The target was a BON domain protein from Thalassoglobus, and the sequence used may represent a single domain of it.

Target sequence: MAVLNLLNSPDKVRQPTKLNSAGQQICKSANAILNRQYVLGIQRLECLWENGKLTITGRVPLYYHKQLAQQLIMDANIGGIKLLVNEIEVC

Starting antibody Fv, with heavy-chain and light-chain variable domains: VH: EVQLVQSGAEVKKPGASVKVSCEASGYDIADRATNWVRQATGQGPEWMGWMLLIVDYTGYAQKFQGRVTLTGDTSISTAYMELSSLRSEDTAVYYCARLISNTGTEFIRAFALWGRGTLVTVSS VL: DIVMTQSPSILSASVGDRVTITCRASQTIDDDLAWYQQKPAEAPKLLIYKASTLQSGVPSRFSGSGSGTEFTLTISSLQPDDFGIYYCQQYDSNTLNFGQGTKVEIK

Here is the predicted structure of the unmutated complex.
Amino acid sequence: MAVLNLLNSPDKVRQPTKLNSAGQQICKSANAILNRQYVLGIQRLECLWENGKLTITGRVPLYYHKQLAQQLIMDANIGGIKLLVNEIEVC
Amino acid sequence: EVQLVQSGAEVKKPGASVKVSCEASGYDIADRATNWVRQATGQGPEWMGWMLLIVDYTGYAQKFQGRVTLTGDTSISTAYMELSSLRSEDTAVYYCARLISNTGTEFIRAFALWGRGTLVTVSS
Amino acid sequence: DIVMTQSPSILSASVGDRVTITCRASQTIDDDLAWYQQKPAEAPKLLIYKASTLQSGVPSRFSGSGSGTEFTLTISSLQPDDFGIYYCQQYDSNTLNFGQGTKVEIK
């Protein structure tokens, strides 16, 4: 399992990745969808890709933010994804 | 009020290219993948591909790989489908379409919103 | 690509009849199936997705059933407005394949 460094990373740290080209494009697309919205609660979320499964992780202040992030990804209907797993923590 | 507005009918000669436009009204086309489906007279619909415009991410049906190019311009909420090296069998109505909005965690790829279609006629 | 085969190709029925259309997939697609109605010179209209879930605004006389490889669309009491061509479409794979269509003629 590999972690793609998201556009919102303040460190701009490059991490090793095992993602294939499709997984990299899917995670980039998910990140772009989340970052288009001016929603302060969705400050830094990460995407993990594994064989048709996209997992969203990170922390948000309100349950509304967790559901909004899921809704945005599902509505975009990014090709190649079979299942979304929402592991966002509400603090 | 949500709709897809397509460009008008086209007549082309074999070997030419055609570019059909699809403008999203009532939503931002960058937020959702846009699909293209064509239908020749008397035949079933035929899915051509999809594109998510914000990152230039596309998937093409194998049959059209190499001849179809999906693009767009998010500043005017418009997607484009270009089909090259046209032949008479490419005569069809070309639709842009958007998938239904999901409420779960499994992806449903059924088309709830369609443009009115663009007739492309390829004749010598 | 998954081949979607519909039967019958043409169906003639009277107003009030119960109409059943079948769709067979060349491999299992679980319940990842949609049904569409198409009137002349119009885009397809989504009726059912996930094999049996009725789309908003679609009359309750339409219903769907099935899973795996065999699916049915049923119109419980055919109305004059129901003539047209019906298509099934699978979305289990990365391709989106439609059936060849079933024409429903009302007599």

Residues are numbered sequentially along each chain, without an antibody numbering scheme. The site comprised a helical face of the target from A22 to Q37, a second helical stretch from Q70 to A76, the loop from N77 to K82, and strand residues L83 and L84. In the starting design, CDR-H2 lay against the first helical face, CDR-H1 reached both helices, and CDR-H3 covered the loop and strand, with CDR-L3 touching target K82.

All structures and effects described here were computed, and none was confirmed by experiment.

## Candidate 1: heavy-chain L52Y

The predicted effect of heavy-chain L52Y, in CDR-H2, was neutral. Leucine had only grazed target S29, I33 and I78, whereas tyrosine rested against target L72 and D75 in a shifted pose. Heavy-chain N35 and W50 gained contacts with target N77, but heavy-chain F107 lost its packing against target N77, K82 and L83. These changes may have offset each other. The starting design remained the parent sequence.

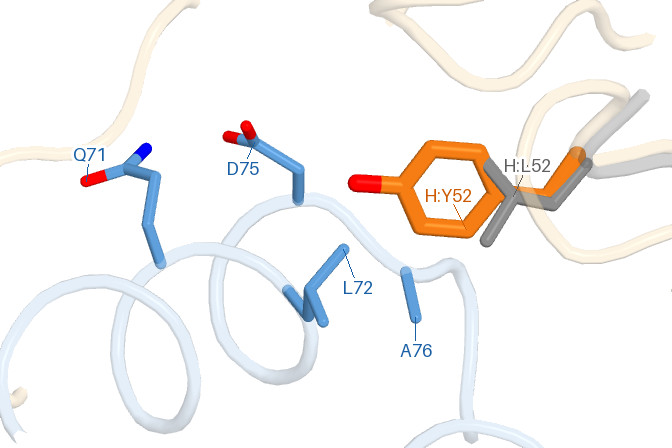
Heavy-chain L52Y is shown with the old binder laid onto the new pose, the old side chain in gray, the new one in orange, and target Q71, L72, D75 and A76 in blue. Only one of the repeated predictions is pictured each time, with dashes for its possible hydrogen bonds; some don't hold up in repeat predictions, and the text doesn't count them.

## Candidate 2: heavy-chain A33K

Heavy-chain A33K, in CDR-H1, came out behind in the prediction and was dropped. Alanine had formed a backbone-to-backbone hydrogen bond with target A76, while lysine bonded to the backbone of target N77 instead. Main-chain pairing requires a close approach, which the long side chain probably hindered.

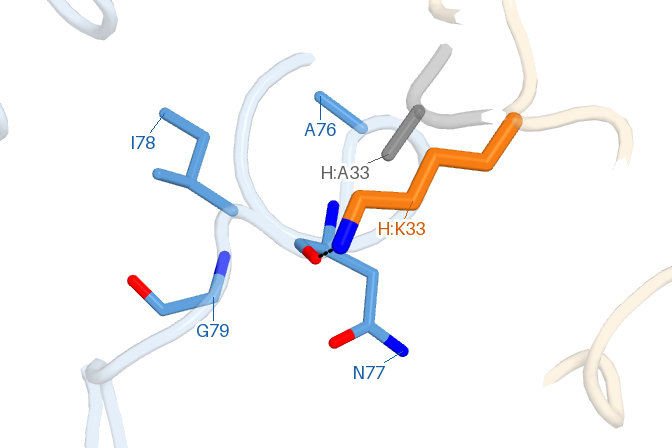
Heavy-chain A33K is shown beside target A76, N77, I78 and G79.

## Candidate 3: heavy-chain D56G

The CDR-H2 substitution heavy-chain D56G was predicted to stabilize the complex and entered the parent sequence. Neither residue made a persistent contact with the target, so the contacts did not explain the gain. Glycine removes a charge and permits unusual backbone angles, either of which might have helped indirectly.

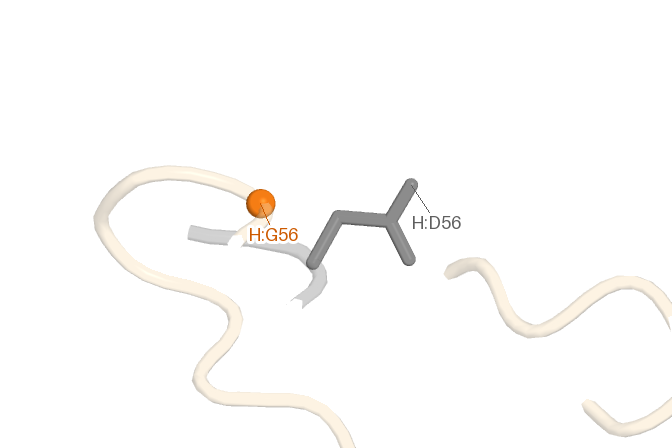
Heavy-chain D56G is shown with no target residue near enough to be drawn.

## Candidate 4: heavy-chain V55I

For heavy-chain V55I, also in CDR-H2, the predicted effect was negative. Valine had sat against target K28 and S29, but isoleucine held no lasting contact despite its extra carbon. This suggested that fit against the helix mattered more than added hydrophobic surface. Valine was retained.

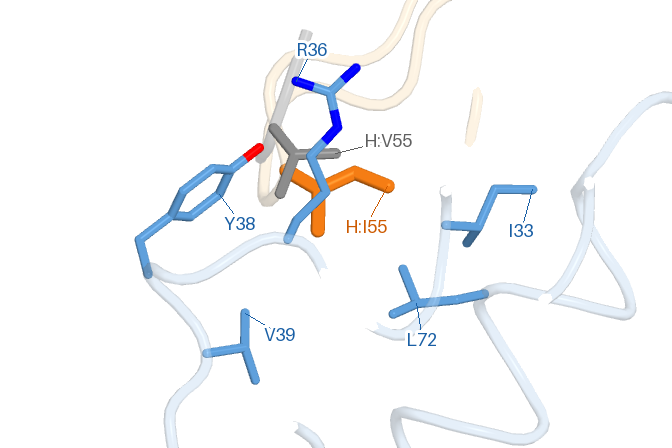
Heavy-chain V55I appears with target I33, R36, Y38, V39 and L72, with the old binder overlaid on the new pose.

## Candidate 5: heavy-chain Y57W

Heavy-chain Y57W came out far behind the parent sequence in the prediction. This CDR-H2 tyrosine had spanned target Q25 and I26 on the helix and I78 in the loop. Tryptophan met target S29 instead, and the antibody adopted a different pose. The larger ring system probably did not fit the space between helix and loop.

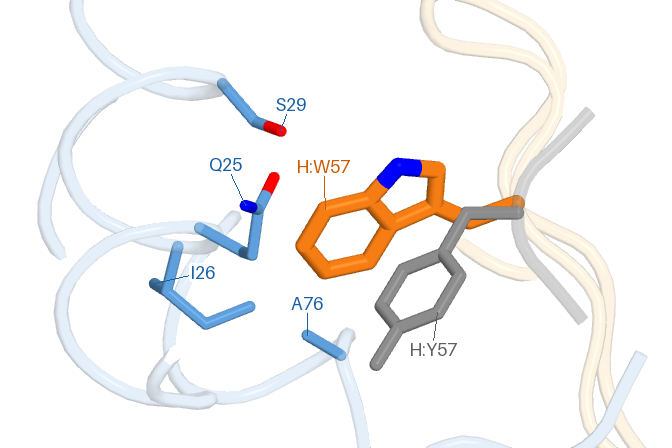
An overlay on the new pose shows heavy-chain Y57W with target Q25, I26, S29 and A76.

## Candidate 6: heavy-chain Y57V

A smaller residue at the same position, heavy-chain Y57V, was predicted to destabilize the complex. Packing against target Q25, I26 and I78 disappeared, and valine merely brushed target L6 and R36 in another pose. Together with the tryptophan result, this implied a preference for the particular reach and shape of tyrosine, which was kept.

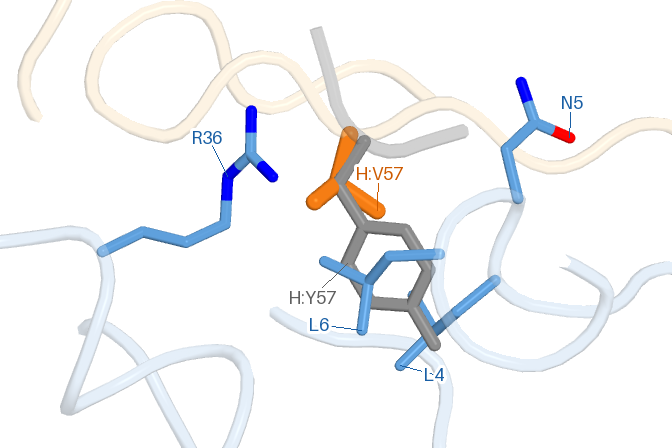
Heavy-chain Y57V is drawn near target L4, N5, L6 and R36, with the old binder placed on the new pose.

## Candidate 7: heavy-chain I54L/light-chain N94D

The pair heavy-chain I54L/light-chain N94D came out ahead in the prediction, and both substitutions were carried forward. In CDR-H2, leucine preserved the contacts with target A32 and R36 and added target I33, extending the nonpolar contact along the helix. In CDR-L3, asparagine had scarcely reached target G80, whereas aspartate formed a salt bridge with target K82. Heavy-chain W50 also gained packing against target I78. Either substitution could have helped, but neither was tested alone.

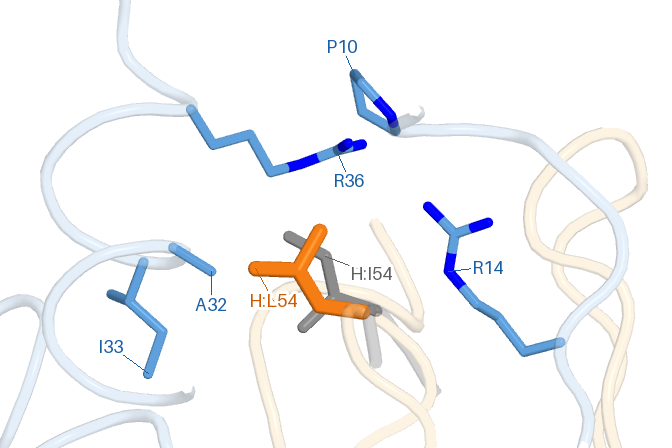
Heavy-chain I54L is shown with target P10, R14, A32, I33 and R36.

## Candidate 8: heavy-chain L99F

Heavy-chain L99F, in CDR-H3, finished level with the parent sequence in the prediction and was not adopted. Both side chains lay against target N77, and heavy-chain T105 lost its packing against target L84. The aromatic ring appeared to be tolerated but found no new partner.

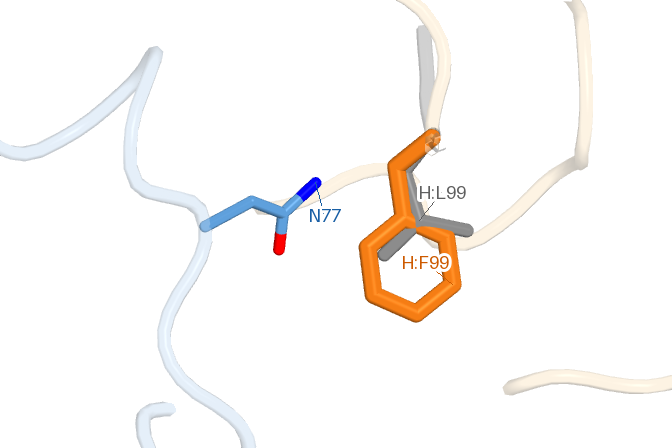
Heavy-chain L99F is shown next to target N77.

## Candidate 9: heavy-chain R109F

The predicted effect of heavy-chain R109F, in CDR-H3, was strongly negative. Arginine had hydrogen-bonded to target N77 and the backbone of target I78 and I81 while resting on G79. Phenylalanine, whose side chain has no hydrogen-bond donor, only skimmed that loop. Heavy-chain W50 and L52 also lost packing against target I78. New bonds elsewhere, including a salt bridge from light-chain D92 to target K82, did not compensate. The loop's backbone apparently needed a polar partner, and arginine stayed.

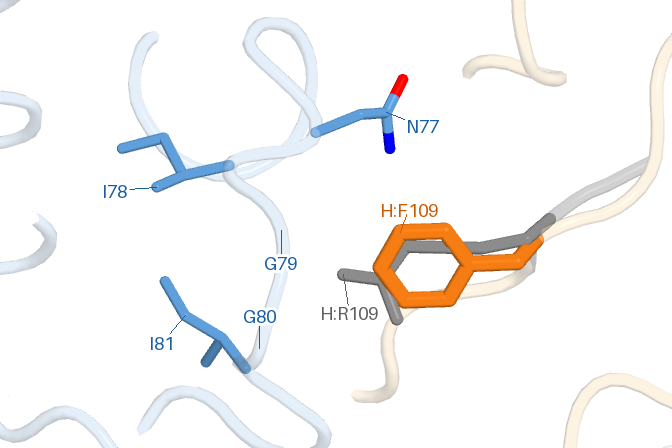
Heavy-chain R109F is drawn with target N77, I78, G79, G80 and I81.

## Candidate 10: heavy-chain L54R

Heavy-chain L54R was predicted to destabilize the complex and was set aside. Leucine had covered target A32, I33 and R36, whereas arginine lay against target Y38 in a different pose. A positive charge probably suited neither the nonpolar patch nor the adjacent target R36, both of which had accommodated a branched aliphatic residue.

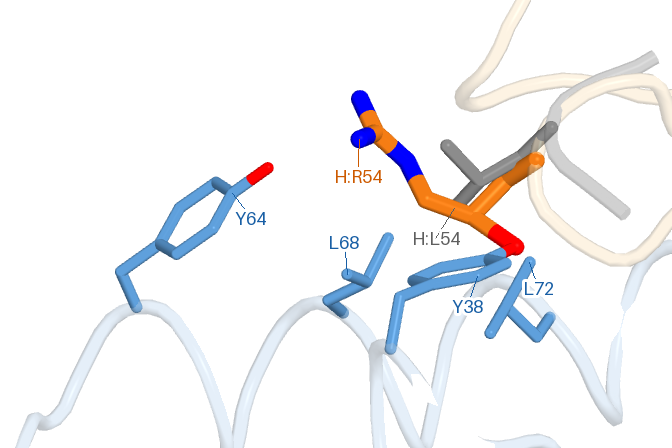
An overlay on the new pose shows heavy-chain L54R with target Y38, Y64, L68 and L72.

## Candidate 11: heavy-chain L52K

With heavy-chain L52K, the design fell far behind in the prediction. In the current parent sequence, leucine was seated against target S29, I33 and I78. Lysine instead contacted target L72 and formed a salt bridge with target D75, with the antibody docked differently. The charge was probably unwelcome between the two target isoleucines, and the new ion pair did not rescue the candidate.

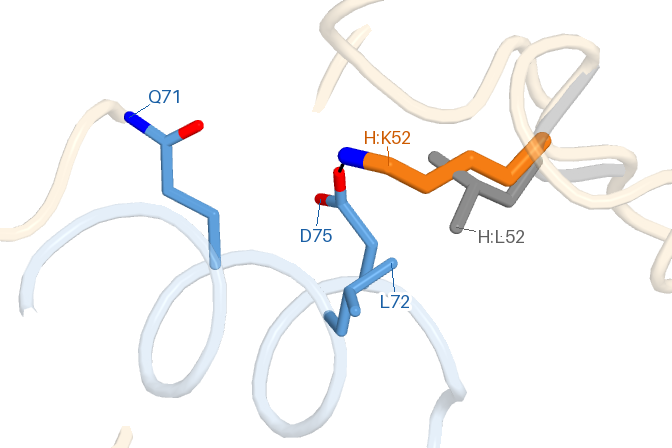
Heavy-chain L52K appears beside target Q71, L72 and D75, with the old binder superimposed on the new pose.

## Candidate 12: heavy-chain L52V

Heavy-chain L52V left the predicted stability essentially unchanged. Valine kept the contact with target I78 but gave up S29 and I33. Elsewhere, heavy-chain A30, M51 and G56 picked up target R36, R14 and T17, respectively, while heavy-chain W50 and N102 lost packing against target I78 and M74. A smaller hydrophobic residue thus seemed acceptable, but the parent sequence kept leucine.

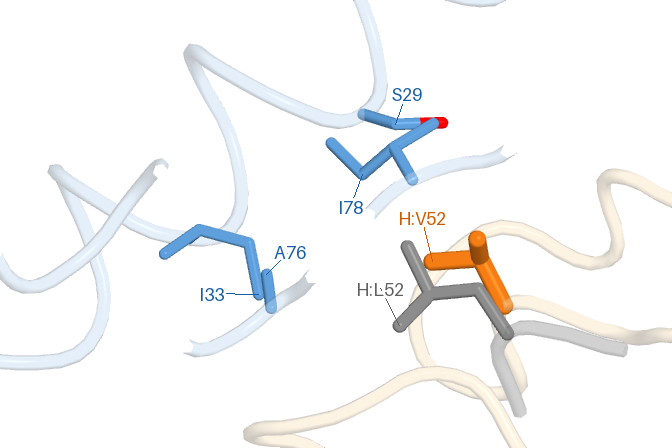
Heavy-chain L52V is shown among target S29, I33, A76 and I78.

## Candidate 13: heavy-chain D31I

Heavy-chain D31I, in CDR-H1, had a positive predicted effect and joined the parent sequence. It exchanged a salt bridge with target R36 for packing against target I33. Heavy-chain D28 still paired with target R36, so the second acid may have been worth less than extra nonpolar contact. Heavy-chain R32 traded its salt bridge with target D75 for a hydrogen bond to that residue's backbone. Heavy-chain F107 gained target I73, while heavy-chain N102 lost packing against target M74.

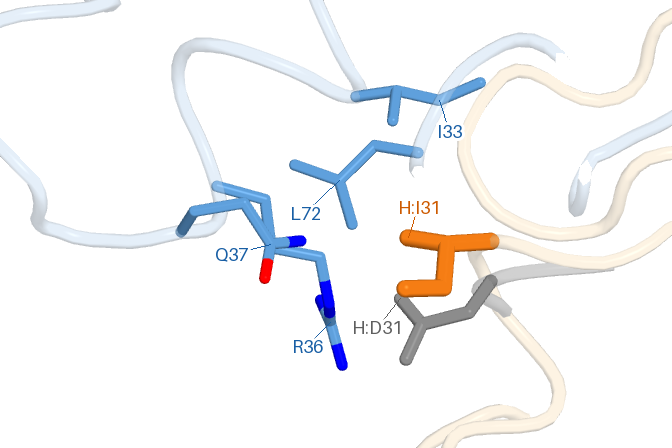
Heavy-chain D31I is shown with target I33, R36, Q37 and L72.

## Candidate 14: heavy-chain V55G

Heavy-chain V55G was predicted to destabilize the complex severely. Valine had rested on target S29, but glycine made no consistent contact and the pose changed. The substitution also placed two glycines in a row, which may have loosened CDR-H2. Since isoleucine had lost contact here too, the position appeared to favor the size of valine, which remained.

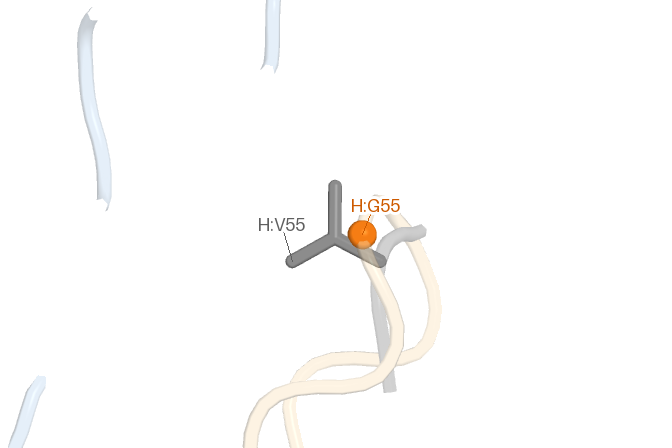
Heavy-chain V55G is shown as an overlay on the new pose, with no target residue close enough to be drawn.

## Candidate 15: heavy-chain R32K/L52Y

The double substitution heavy-chain R32K/L52Y came out far behind in the prediction and was discarded. Lysine stayed against target D75 but replaced arginine's backbone hydrogen bond with a salt bridge. Tyrosine kept target I33, left S29 and I78, and reached A76 and the backbone of L72. As the pose shifted, heavy-chain A33 moved its backbone pairing from target A76 to D75, heavy-chain D28 lost its salt bridge with target R36, and heavy-chain I31 slid from target I33 to L72.

This slippage of CDR-H1 may have caused the loss. Heavy-chain L52Y had been neutral alone, but in an earlier parent sequence, so neither substitution could be singled out.

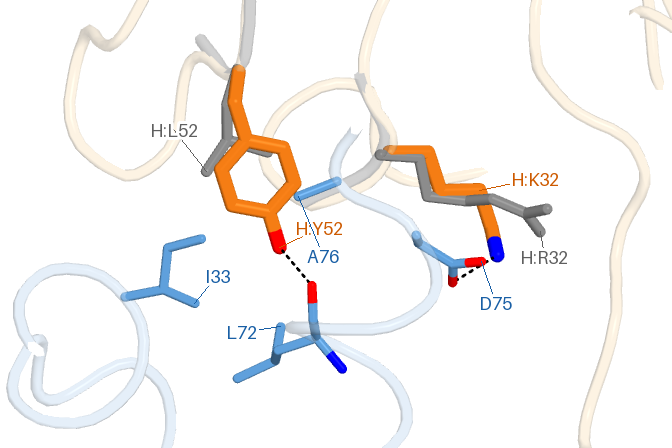
An overlay on the new pose shows heavy-chain R32K/L52Y with target I33, L72, D75 and A76.

## Candidate 16: heavy-chain L52P

For heavy-chain L52P, the predicted effect was large and negative, so leucine was retained. Proline maintained none of the contacts with target S29, I33 and I78. Heavy-chain Y57 also came away from target I26 and I78, and heavy-chain A33 lost its backbone bond to target A76. New bonds from heavy-chain F107 and light-chain D92 to target K82 were not enough to offset this. Proline restricts the backbone and lacks an amide hydrogen, so it may have distorted CDR-H2.

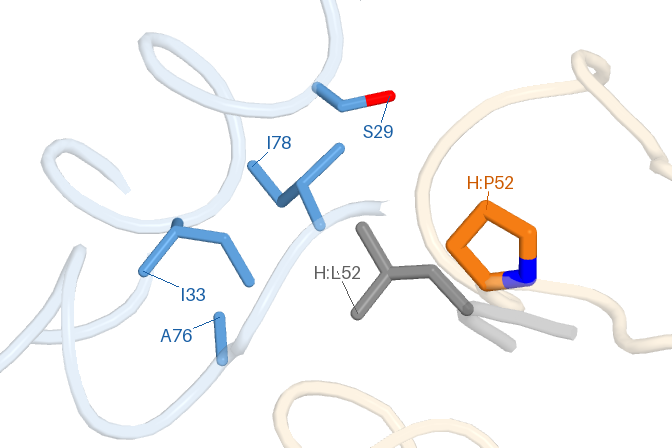
Heavy-chain L52P is drawn with target S29, I33, A76 and I78.

## The final design and what the target favored

The best design overall was candidate 13, which carried heavy-chain D31I/I54L/D56G and light-chain N94D. It came out far ahead of the starting design in the prediction, and its interface was modelled with confidence.

Final sequence: VH: EVQLVQSGAEVKKPGASVKVSCEASGYDIAIRATNWVRQATGQGPEWMGWMLLLVGYTGYAQKFQGRVTLTGDTSISTAYMELSSLRSEDTAVYYCARLISNTGTEFIRAFALWGRGTLVTVSS VL: DIVMTQSPSILSASVGDRVTITCRASQTIDDDLAWYQQKPAEAPKLLIYKASTLQSGVPSRFSGSGSGTEFTLTISSLQPDDFGIYYCQQYDSDTLNFGQGTKVEIK

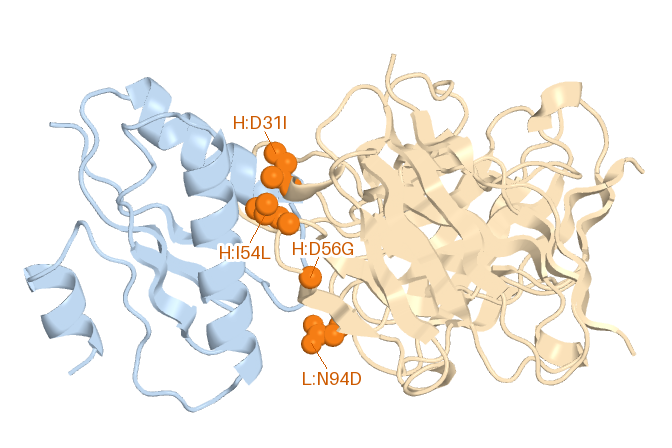
The whole final complex is shown with the target in pale blue, the binder in pale orange, and the side chains that differ from the start as orange spheres.

The predictions favored well-fitted hydrophobic side chains around target I33 and I78. These were isoleucine at heavy-chain 31, leucine at heavy-chain 52 and 54, valine at heavy-chain 55, and tyrosine at heavy-chain 57, supported by heavy-chain W50. Heavy-chain 52 also tolerated valine or tyrosine as single substitutions, and glycine was preferred to aspartate at heavy-chain 56 despite making no steady contact.

Around this patch, the favored interface relied on hydrogen bonds to the target backbone, notably from the small heavy-chain A33 to target A76 and from heavy-chain R109 to the target loop. Heavy-chain F107 supplied an aromatic surface across the second helix, loop and strand. Acidic residues met the target's positive charges, with heavy-chain D28 at target R36 and light-chain D94 at target K82, although the latter substitution was assessed only as part of a pair.

The predictions argued against positive charge at heavy-chain 33, 52 or 54, proline at heavy-chain 52, the larger and smaller residues tried at heavy-chain 55 and 57, the heavy-chain R32K/L52Y combination, and removal of the hydrogen-bond donors at heavy-chain 109. They favored substitutions that refined the existing pose over those that gained new contacts by moving it.